# Designing a minibinder against a phosphoribulokinase/uridine kinase domain

A tryptophan on one of the target's helices marks this site, offering a broad aromatic surface beside a set of largely hydrophobic strands. The target is a phosphoribulokinase/uridine kinase domain-containing protein from sordariomyceta, and the binder is a 64-residue miniprotein.

Target sequence: MKLAREFFAALCSGQPVKVPQYDKSAYSGKGDRVPESQWETVNSPGQPKIQVVIFEGWCVGFRYLSPVEVALKYNAPSRTLHQHDLAHLNYINERLQAYDVITDTFDAFIHIDAENIEWVYDWRLEQEAALRKQTGTGMTDDQVVKFVDAYYPAYELFADRVRNGLFPNKPRCQLRLIVGKDRRVKQTVII

Starting binder: MTTKEQIAEFLKSVGISNSNPKVIFLEGFDASEFLEQVVDVFVENDYDFDDDDDDSDSIRLFTK

The predicted pose of the binder on its target:
């Protein structure tokens, strides 16, 4: 978090900054961190300045919910929330506040949303089945469902808040592309 | 309008084509396919990629 905050601050001010490399794993415990000496530098003197940054990331746009809101969603019908302890969901929710410093740097949001978020299970199953056909490796159907179950609670907790908009004081800075089951855009909404 | 045209119109209305550094967040299902369309919008408006950023799938950087 501190590294990401410093990166975006330097980048948006036009100062020279090295671009972090975190391409495969969470920055916890496995040691897949790319050495800083291999990071490229942008905004170097004499070079054109960065004018546009496109950032793609899961979870970064999820805004903290009050503990009351988390409890209300936990006690309502859901696919995955009851599989977890409420205390665990509150812990995850609390950690999201650290992302607000990054989310607050965004000027625009393009949100690719689904009419039915449960389709992520079907879509991931299709993706892994195709991978198995091409390479002979990939998750089984049961492994895929367990994999999606691990992150699906975040959609159940936060999707409504994301759909209401990330920019309460900046209207018309969020584009919601609503896709059908075939992954084609059926509707667009500017928030 | 096509999806790419709708994206282009949105980005113009936000002012992304202006001189100030701008951060665009992209999240969702099949985001890589839509990312290509967003990239195309900027390339069509004479923005250039940073040649050395191909190892990161989460960040794309453009100069003009």

All structures and outcomes here are computed predictions, with no experiment behind them.

In the starting model, the binder's first strand runs between two target strands, pairing through its backbone with V53 to G57 on one side and D107 to I112 on the other. Just beyond it, binder F29 meets that tryptophan, target W123. Each step is compared with the baseline, meaning the best design so far.

## Step 1: E27Q and F34Y

When E27Q and F34Y are modeled together, the stability of the complex is essentially unaffected. In the binder's first strand, Q27 keeps the glutamate's backbone pairing with target I110 and I112 and adds hydrogen bonds to the backbone of target W58 and V60. In the second helix, Y34 lies against target I112, L177 and V185, as the phenylalanine does.

Meanwhile, binder I24 and L26 lose contact with target I110, and L26 also with I112. Gains and losses may cancel. The starting design remains the baseline.

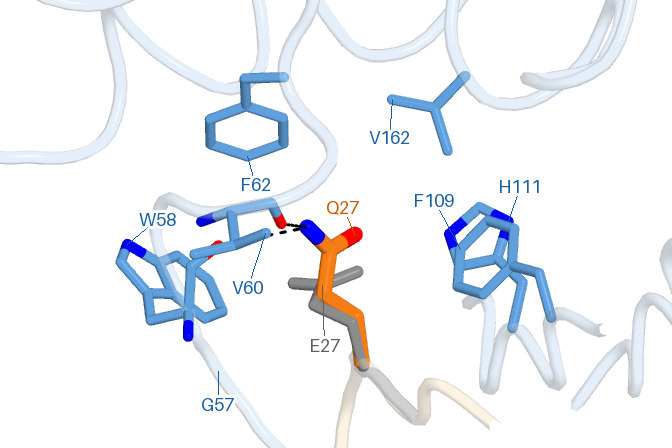
E27Q, with the old side chain in gray, the new one in orange, and target residues including W58, V60 and F109 in blue. Here and below, any dashes link polar atoms that lie close in one sampled model; the discussion ignores those that don't recur across predictions.

## Step 2: L26K and L61I

The predicted outcome of L26K with L61I is a less stable complex. Binder L26, in the first strand, pairs with the backbone of target F55 and G57 and rests against I110 and I112. Lysine exchanges all this for backbone bonding to I110. In the third strand, binder I61 keeps target I50 but loses V53.

A charge among hydrophobic side chains is a plausible cost, though the two replacements are not separated. Neither is kept.

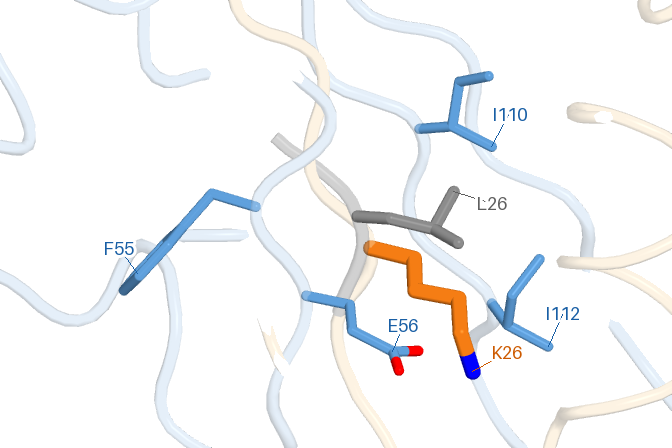
L26K beside target F55, E56, I110 and I112.

## Step 3: D52F

Carrying D52F, the modeled complex appears more stable than the baseline. Binder D52, in the second strand, holds a negative charge close to target E40. Phenylalanine removes that charge and settles against target V19, Q21 and E40. Relief of repulsion and added packing probably both help. D52F enters the baseline.

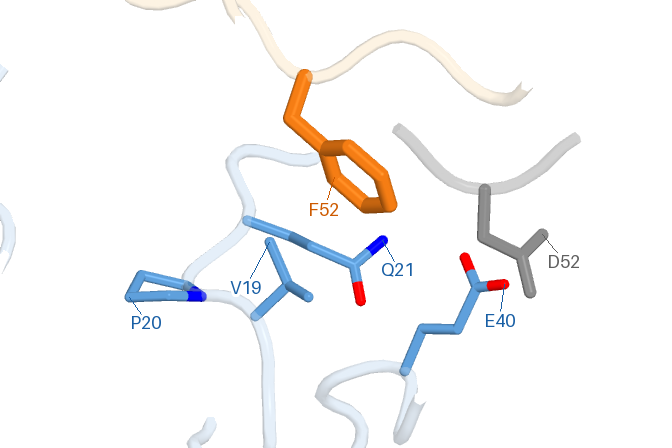
D52F with target V19, P20, Q21 and E40, the old binder laid onto the new pose.

## Step 4: Q6K

Q6K is predicted to make the binder bind much worse. In the first helix, binder Q6 lies against target T188 and hydrogen-bonds to it. Lysine finds no lasting partner, and the binder adopts a different pose. An amide can both donate and accept hydrogen bonds, whereas lysine's charged tip only donates, which may explain the mismatch. Q6 stays.

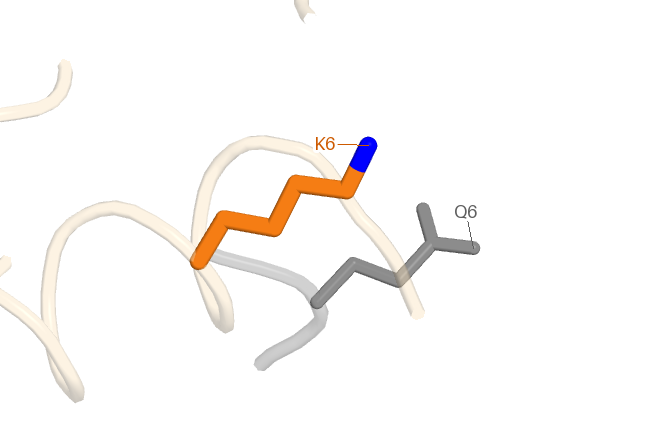
Q6K, with the old binder laid onto the new pose and no target residue near enough to draw.

## Step 5: R60Y

When R60Y is modeled, the complex is strongly destabilized. Binder R60, in the third strand, pairs with the backbone of target I54. With tyrosine, the binder cannot be placed reliably on the target, so there are no new contacts to interpret. Tyrosine has the same backbone groups, and the old contact alone does not explain so large an effect. The baseline keeps R60.

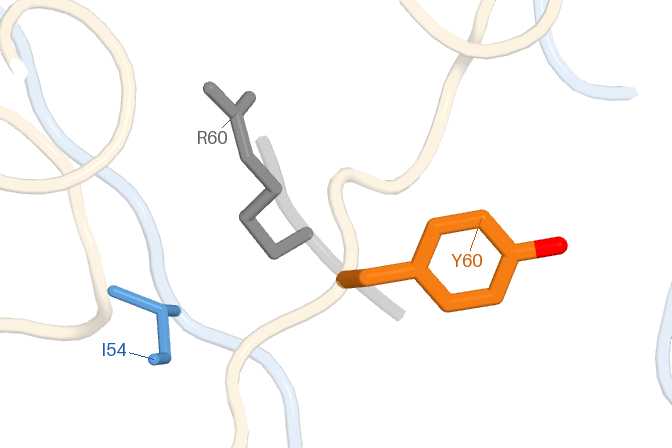
R60Y near target I54, the variant laid onto the earlier design's pose.

## Step 6: N20K and E27Q

The computed outcome of N20K with E27Q is a complex of about the same stability. Binder N20, in a loop, only grazes target Q51, and lysine makes no persistent contact. Binder Q27 retains its strand pairing, adds packing with target W58 and V60, and hydrogen-bonds to the V60 backbone. The extra contacts bring no evident net benefit, and neither replacement is carried forward.

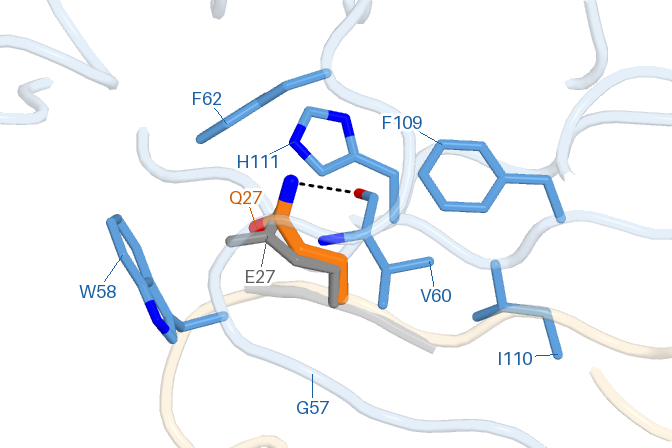
E27Q among target G57, W58, V60, F62 and F109.

## Step 7: F25G

With F25G, the predicted complex appears more stable than the baseline. Binder F25, midway along the first strand, touches target F55, V60, G61, F106 and F109. Glycine gives up those contacts but preserves backbone pairing with target A108 and I110. Its neighbors gain: binder I24 reaches target A108, and binder E27 meets target C59 and bonds to its backbone.

One reading is that the ring crowds this part of the target, and removing it lets the strand sit better. A side chain with many neighbors is not necessarily a helpful one. F25G joins D52F in the baseline.

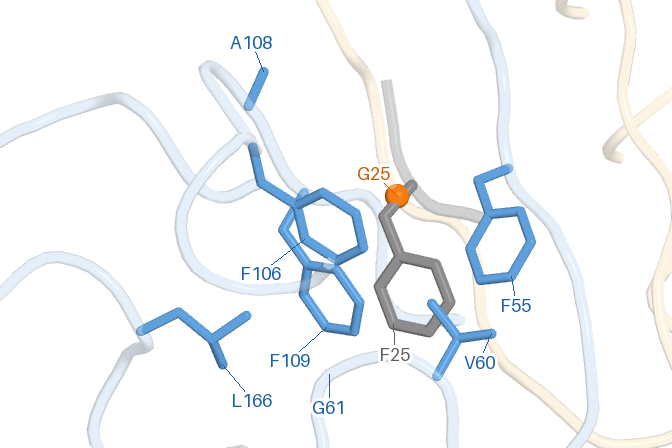
F25G surrounded by target F55, V60, G61, F106, A108, F109 and L166.

## Step 8: Y47L

Y47L is expected to make the binder bind worse. From a loop, binder Y47 rests on target Q51 and V52, while the shorter leucine only brushes them. New contacts from binder I16 to target Q51 and binder P21 to target I50 apparently do not compensate. The reach of the aromatic side chain may matter here, and Y47 is retained.

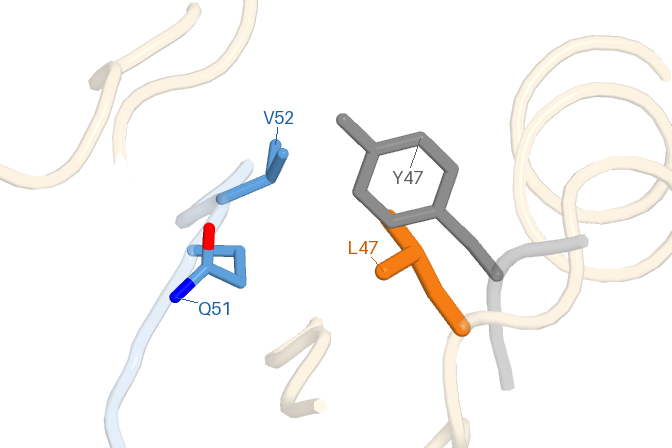
Y47L next to target Q51 and V52.

## Step 9: F42I and F62Y

When F42I and F62Y are modeled, the complex is destabilized. Binder F42, in the second helix, covers target V52 and I54, but isoleucine reaches only V52. In the third strand, binder Y62 preserves backbone pairing with target Q51 and V52 and packing with V52 and I54.

The cost could come from losing a ring at 42 or from bringing a hydroxyl to a hydrophobic surface at 62. Both replacements are dropped.

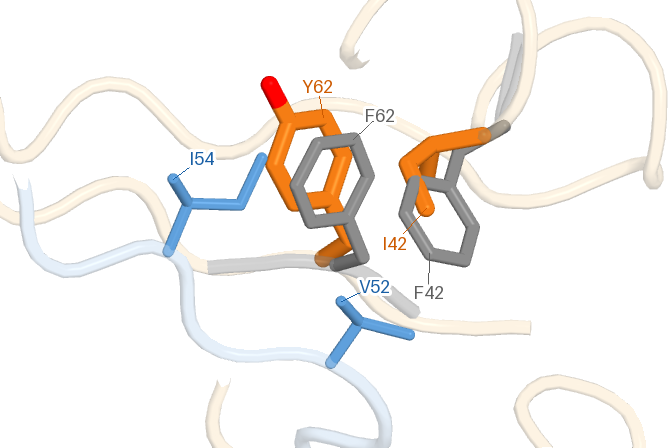
F62Y and F42I with target V52 and I54.

## Step 10: F29Y and F62Y

The predicted outcome of F29Y with F62Y is a loss of stability. In the binder's loop, Y29 stays against target V120 and W123 and adds hydrogen bonds to Q127 and the backbone of R124. Binder Y62 again keeps the phenylalanine's contacts. Elsewhere, binder A31, L35 and Y47 lose their packing with target E56, I54 and Q51, respectively.

F62Y is common to this step and the previous one, which makes it a suspect, but it is not tested alone. The baseline is unchanged.

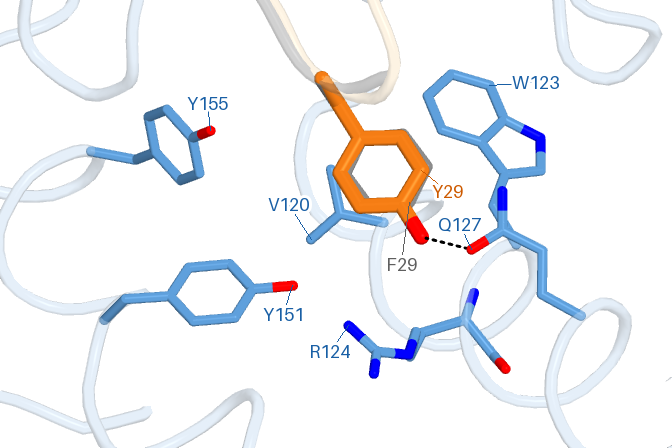
F29Y among target V120, W123, R124, Q127, Y151 and Y155.

## Step 11: L26Q and D53R

Carrying L26Q and D53R, the modeled complex appears far less stable than the baseline. Binder Q26 leaves target I110 and I112 for F55, G57 and V60. Its backbone pairing moves from target F55 and G57 to E56, and the pose shifts. In the second strand, binder D53 forms a salt bridge with target K24, which arginine turns into a meeting of positive charges.

Either the lost hydrophobic anchor or the repulsion could be responsible, and neither replacement is kept.

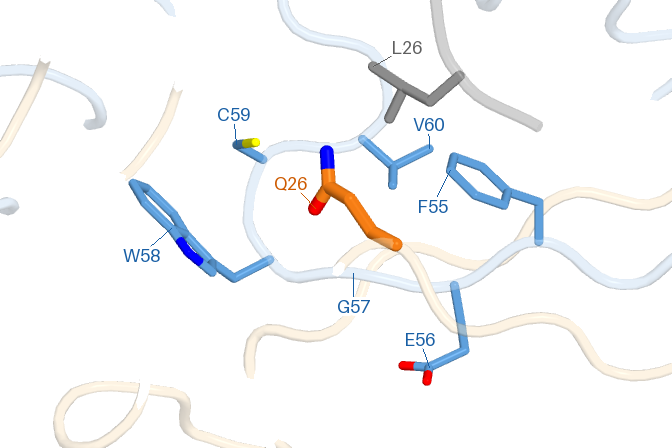
L26Q with target F55 through V60, the old binder laid onto the new pose.

## Step 12: S56Q

S56Q is predicted to make little difference to binding. Binder S56 sits in a loop that skims target E56, G57 and W58. Glutamine does likewise and adds a glancing contact with target Y99, so neither side chain seems to bear much load. Binder Y47 also loses target V52 without evident cost, suggesting that this contact alone does not explain step 8. S56 stays.

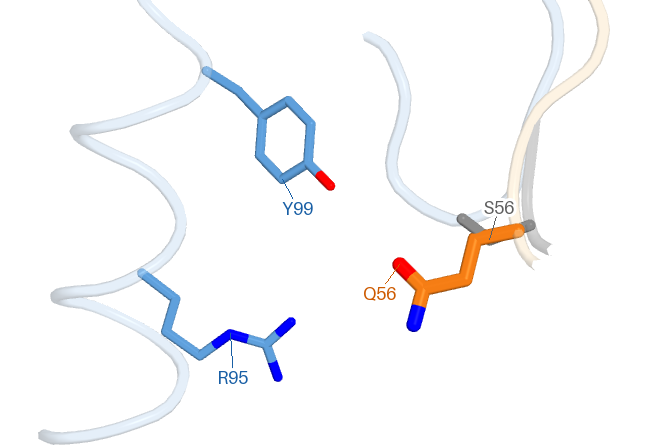
S56Q near target R95 and Y99.

## Step 13: D55Q

When D55Q is modeled, the complex is about as stable as before. Neither side chain at this binder loop position holds a sustained contact with the target, which fits the neutral result. A new contact between binder L61 and target V42 makes no clear difference. The baseline keeps D55.

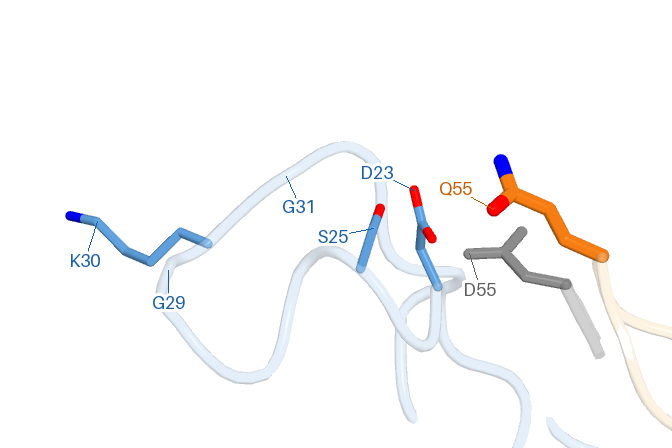
D55Q with target D23, S25, G29, K30 and G31.

## Step 14: L26P

The computed outcome of L26P is a severely destabilized complex. Proline touches only target F55, losing leucine's backbone pairing with F55 and G57 and its packing with E56, I110 and I112. The pose shifts, and binder G25 comes unpaired from target A108 and I110.

Proline lacks a backbone NH and restricts backbone geometry, so it probably disrupts a strand that bonds along both edges. L26 remains.

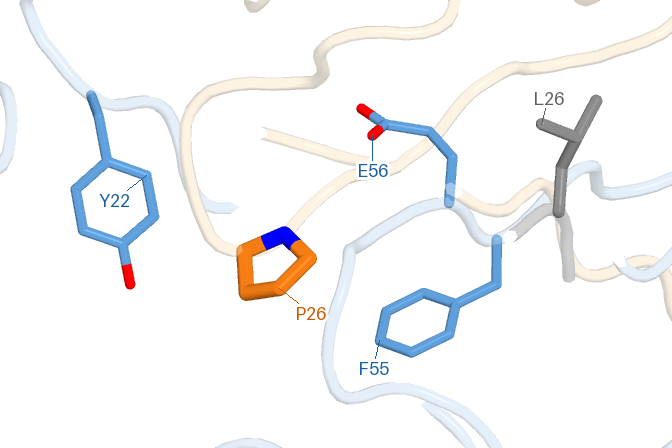
L26P with target Y22, F55 and E56, the old binder laid onto the new pose.

## Step 15: E27Q and F42Y

With E27Q and F42Y, the predicted complex appears more stable than the baseline. Binder Q27 keeps its pairing with target I110 and I112 and its packing with W58 and V60. It hydrogen-bonds to the V60 backbone, where glutamate bonds to Y155 and the C59 backbone, and gives up packing with C59, F62 and F109. Binder Y42 keeps target V52 but loses I54, so that same loss is unlikely to explain step 9 by itself. Binder P21 gains target I50 and V53, and binder F52 gains target P20.

A neutral amide may suit the hydrophobic surroundings of position 27. However, the earlier pairs containing E27Q are neutral, so the gain could reflect F42Y, the presence of G25, or the combination. Both replacements enter the baseline.

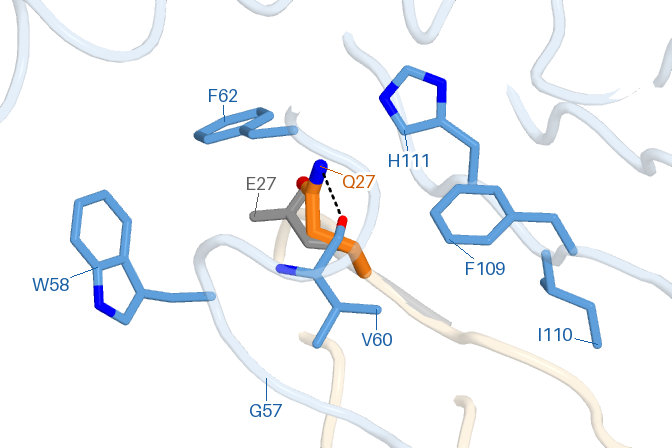
E27Q beside target W58, V60, F62, F109 and I110.

## Step 16: N18H

N18H is expected to leave binding about the same. At this binder loop position, asparagine and histidine both make only faint contact with target Q51, so the ring seems to have little to engage. N18 is retained.

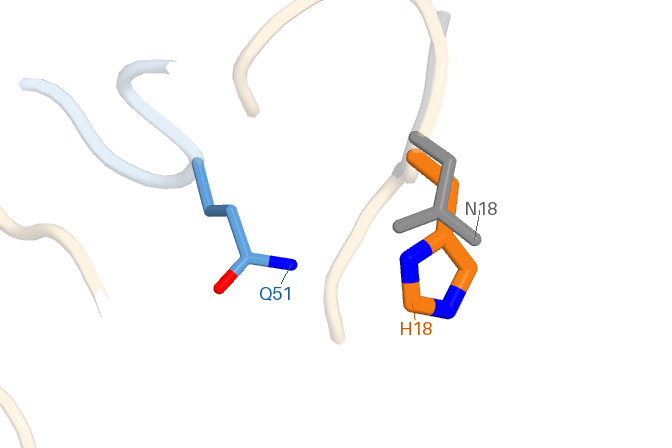
N18H near target Q51.

## The resulting design

The best design is the baseline from step 15, carrying F25G, E27Q, F42Y and D52F. Its interface is modeled with confidence, and it is predicted to bind far better than the starting design.

Final binder: MTTKEQIAEFLKSVGISNSNPKVIGLQGFDASEFLEQVVDVYVENDYDFDDFDDDSDSIRLFTK

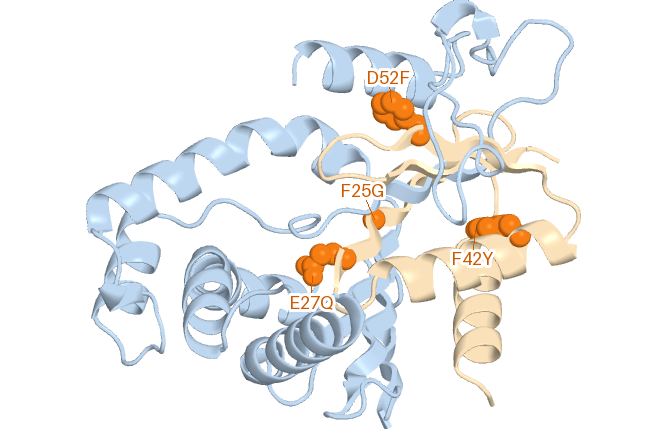
The whole final complex, with the target in pale blue, the binder in pale orange, and side chains that differ from the start as orange spheres.

## What this target wants from a binder

The predictions favor a first strand, binder positions 22 to 27, that pairs with the target along both edges, supported by a third strand running beside target Q51 to E56. They prefer glycine to phenylalanine at 25 and favor leucine at 26, against target I110 and I112. Glutamine at 27 is favored in company with G25 and Y42.

Around these strands, the models favor glutamine at binder position 6 for target T188, tyrosine at 47, and phenylalanine over aspartate at 52. Arginine is preferred to tyrosine at 60, for unclear reasons. Binder F10, F29, F34 and F62 supply aromatic packing, with F29 on target W123, though their separate contributions are untested. Loop positions 18, 55 and 56 tolerate the polar replacements tried.

The predictions argue against proline at binder position 26 and lysine at 6. With less certainty, because the replacements come in pairs, they also discourage polar or charged side chains at 26, a positive charge at 53 facing target K24, and an added hydroxyl at 62.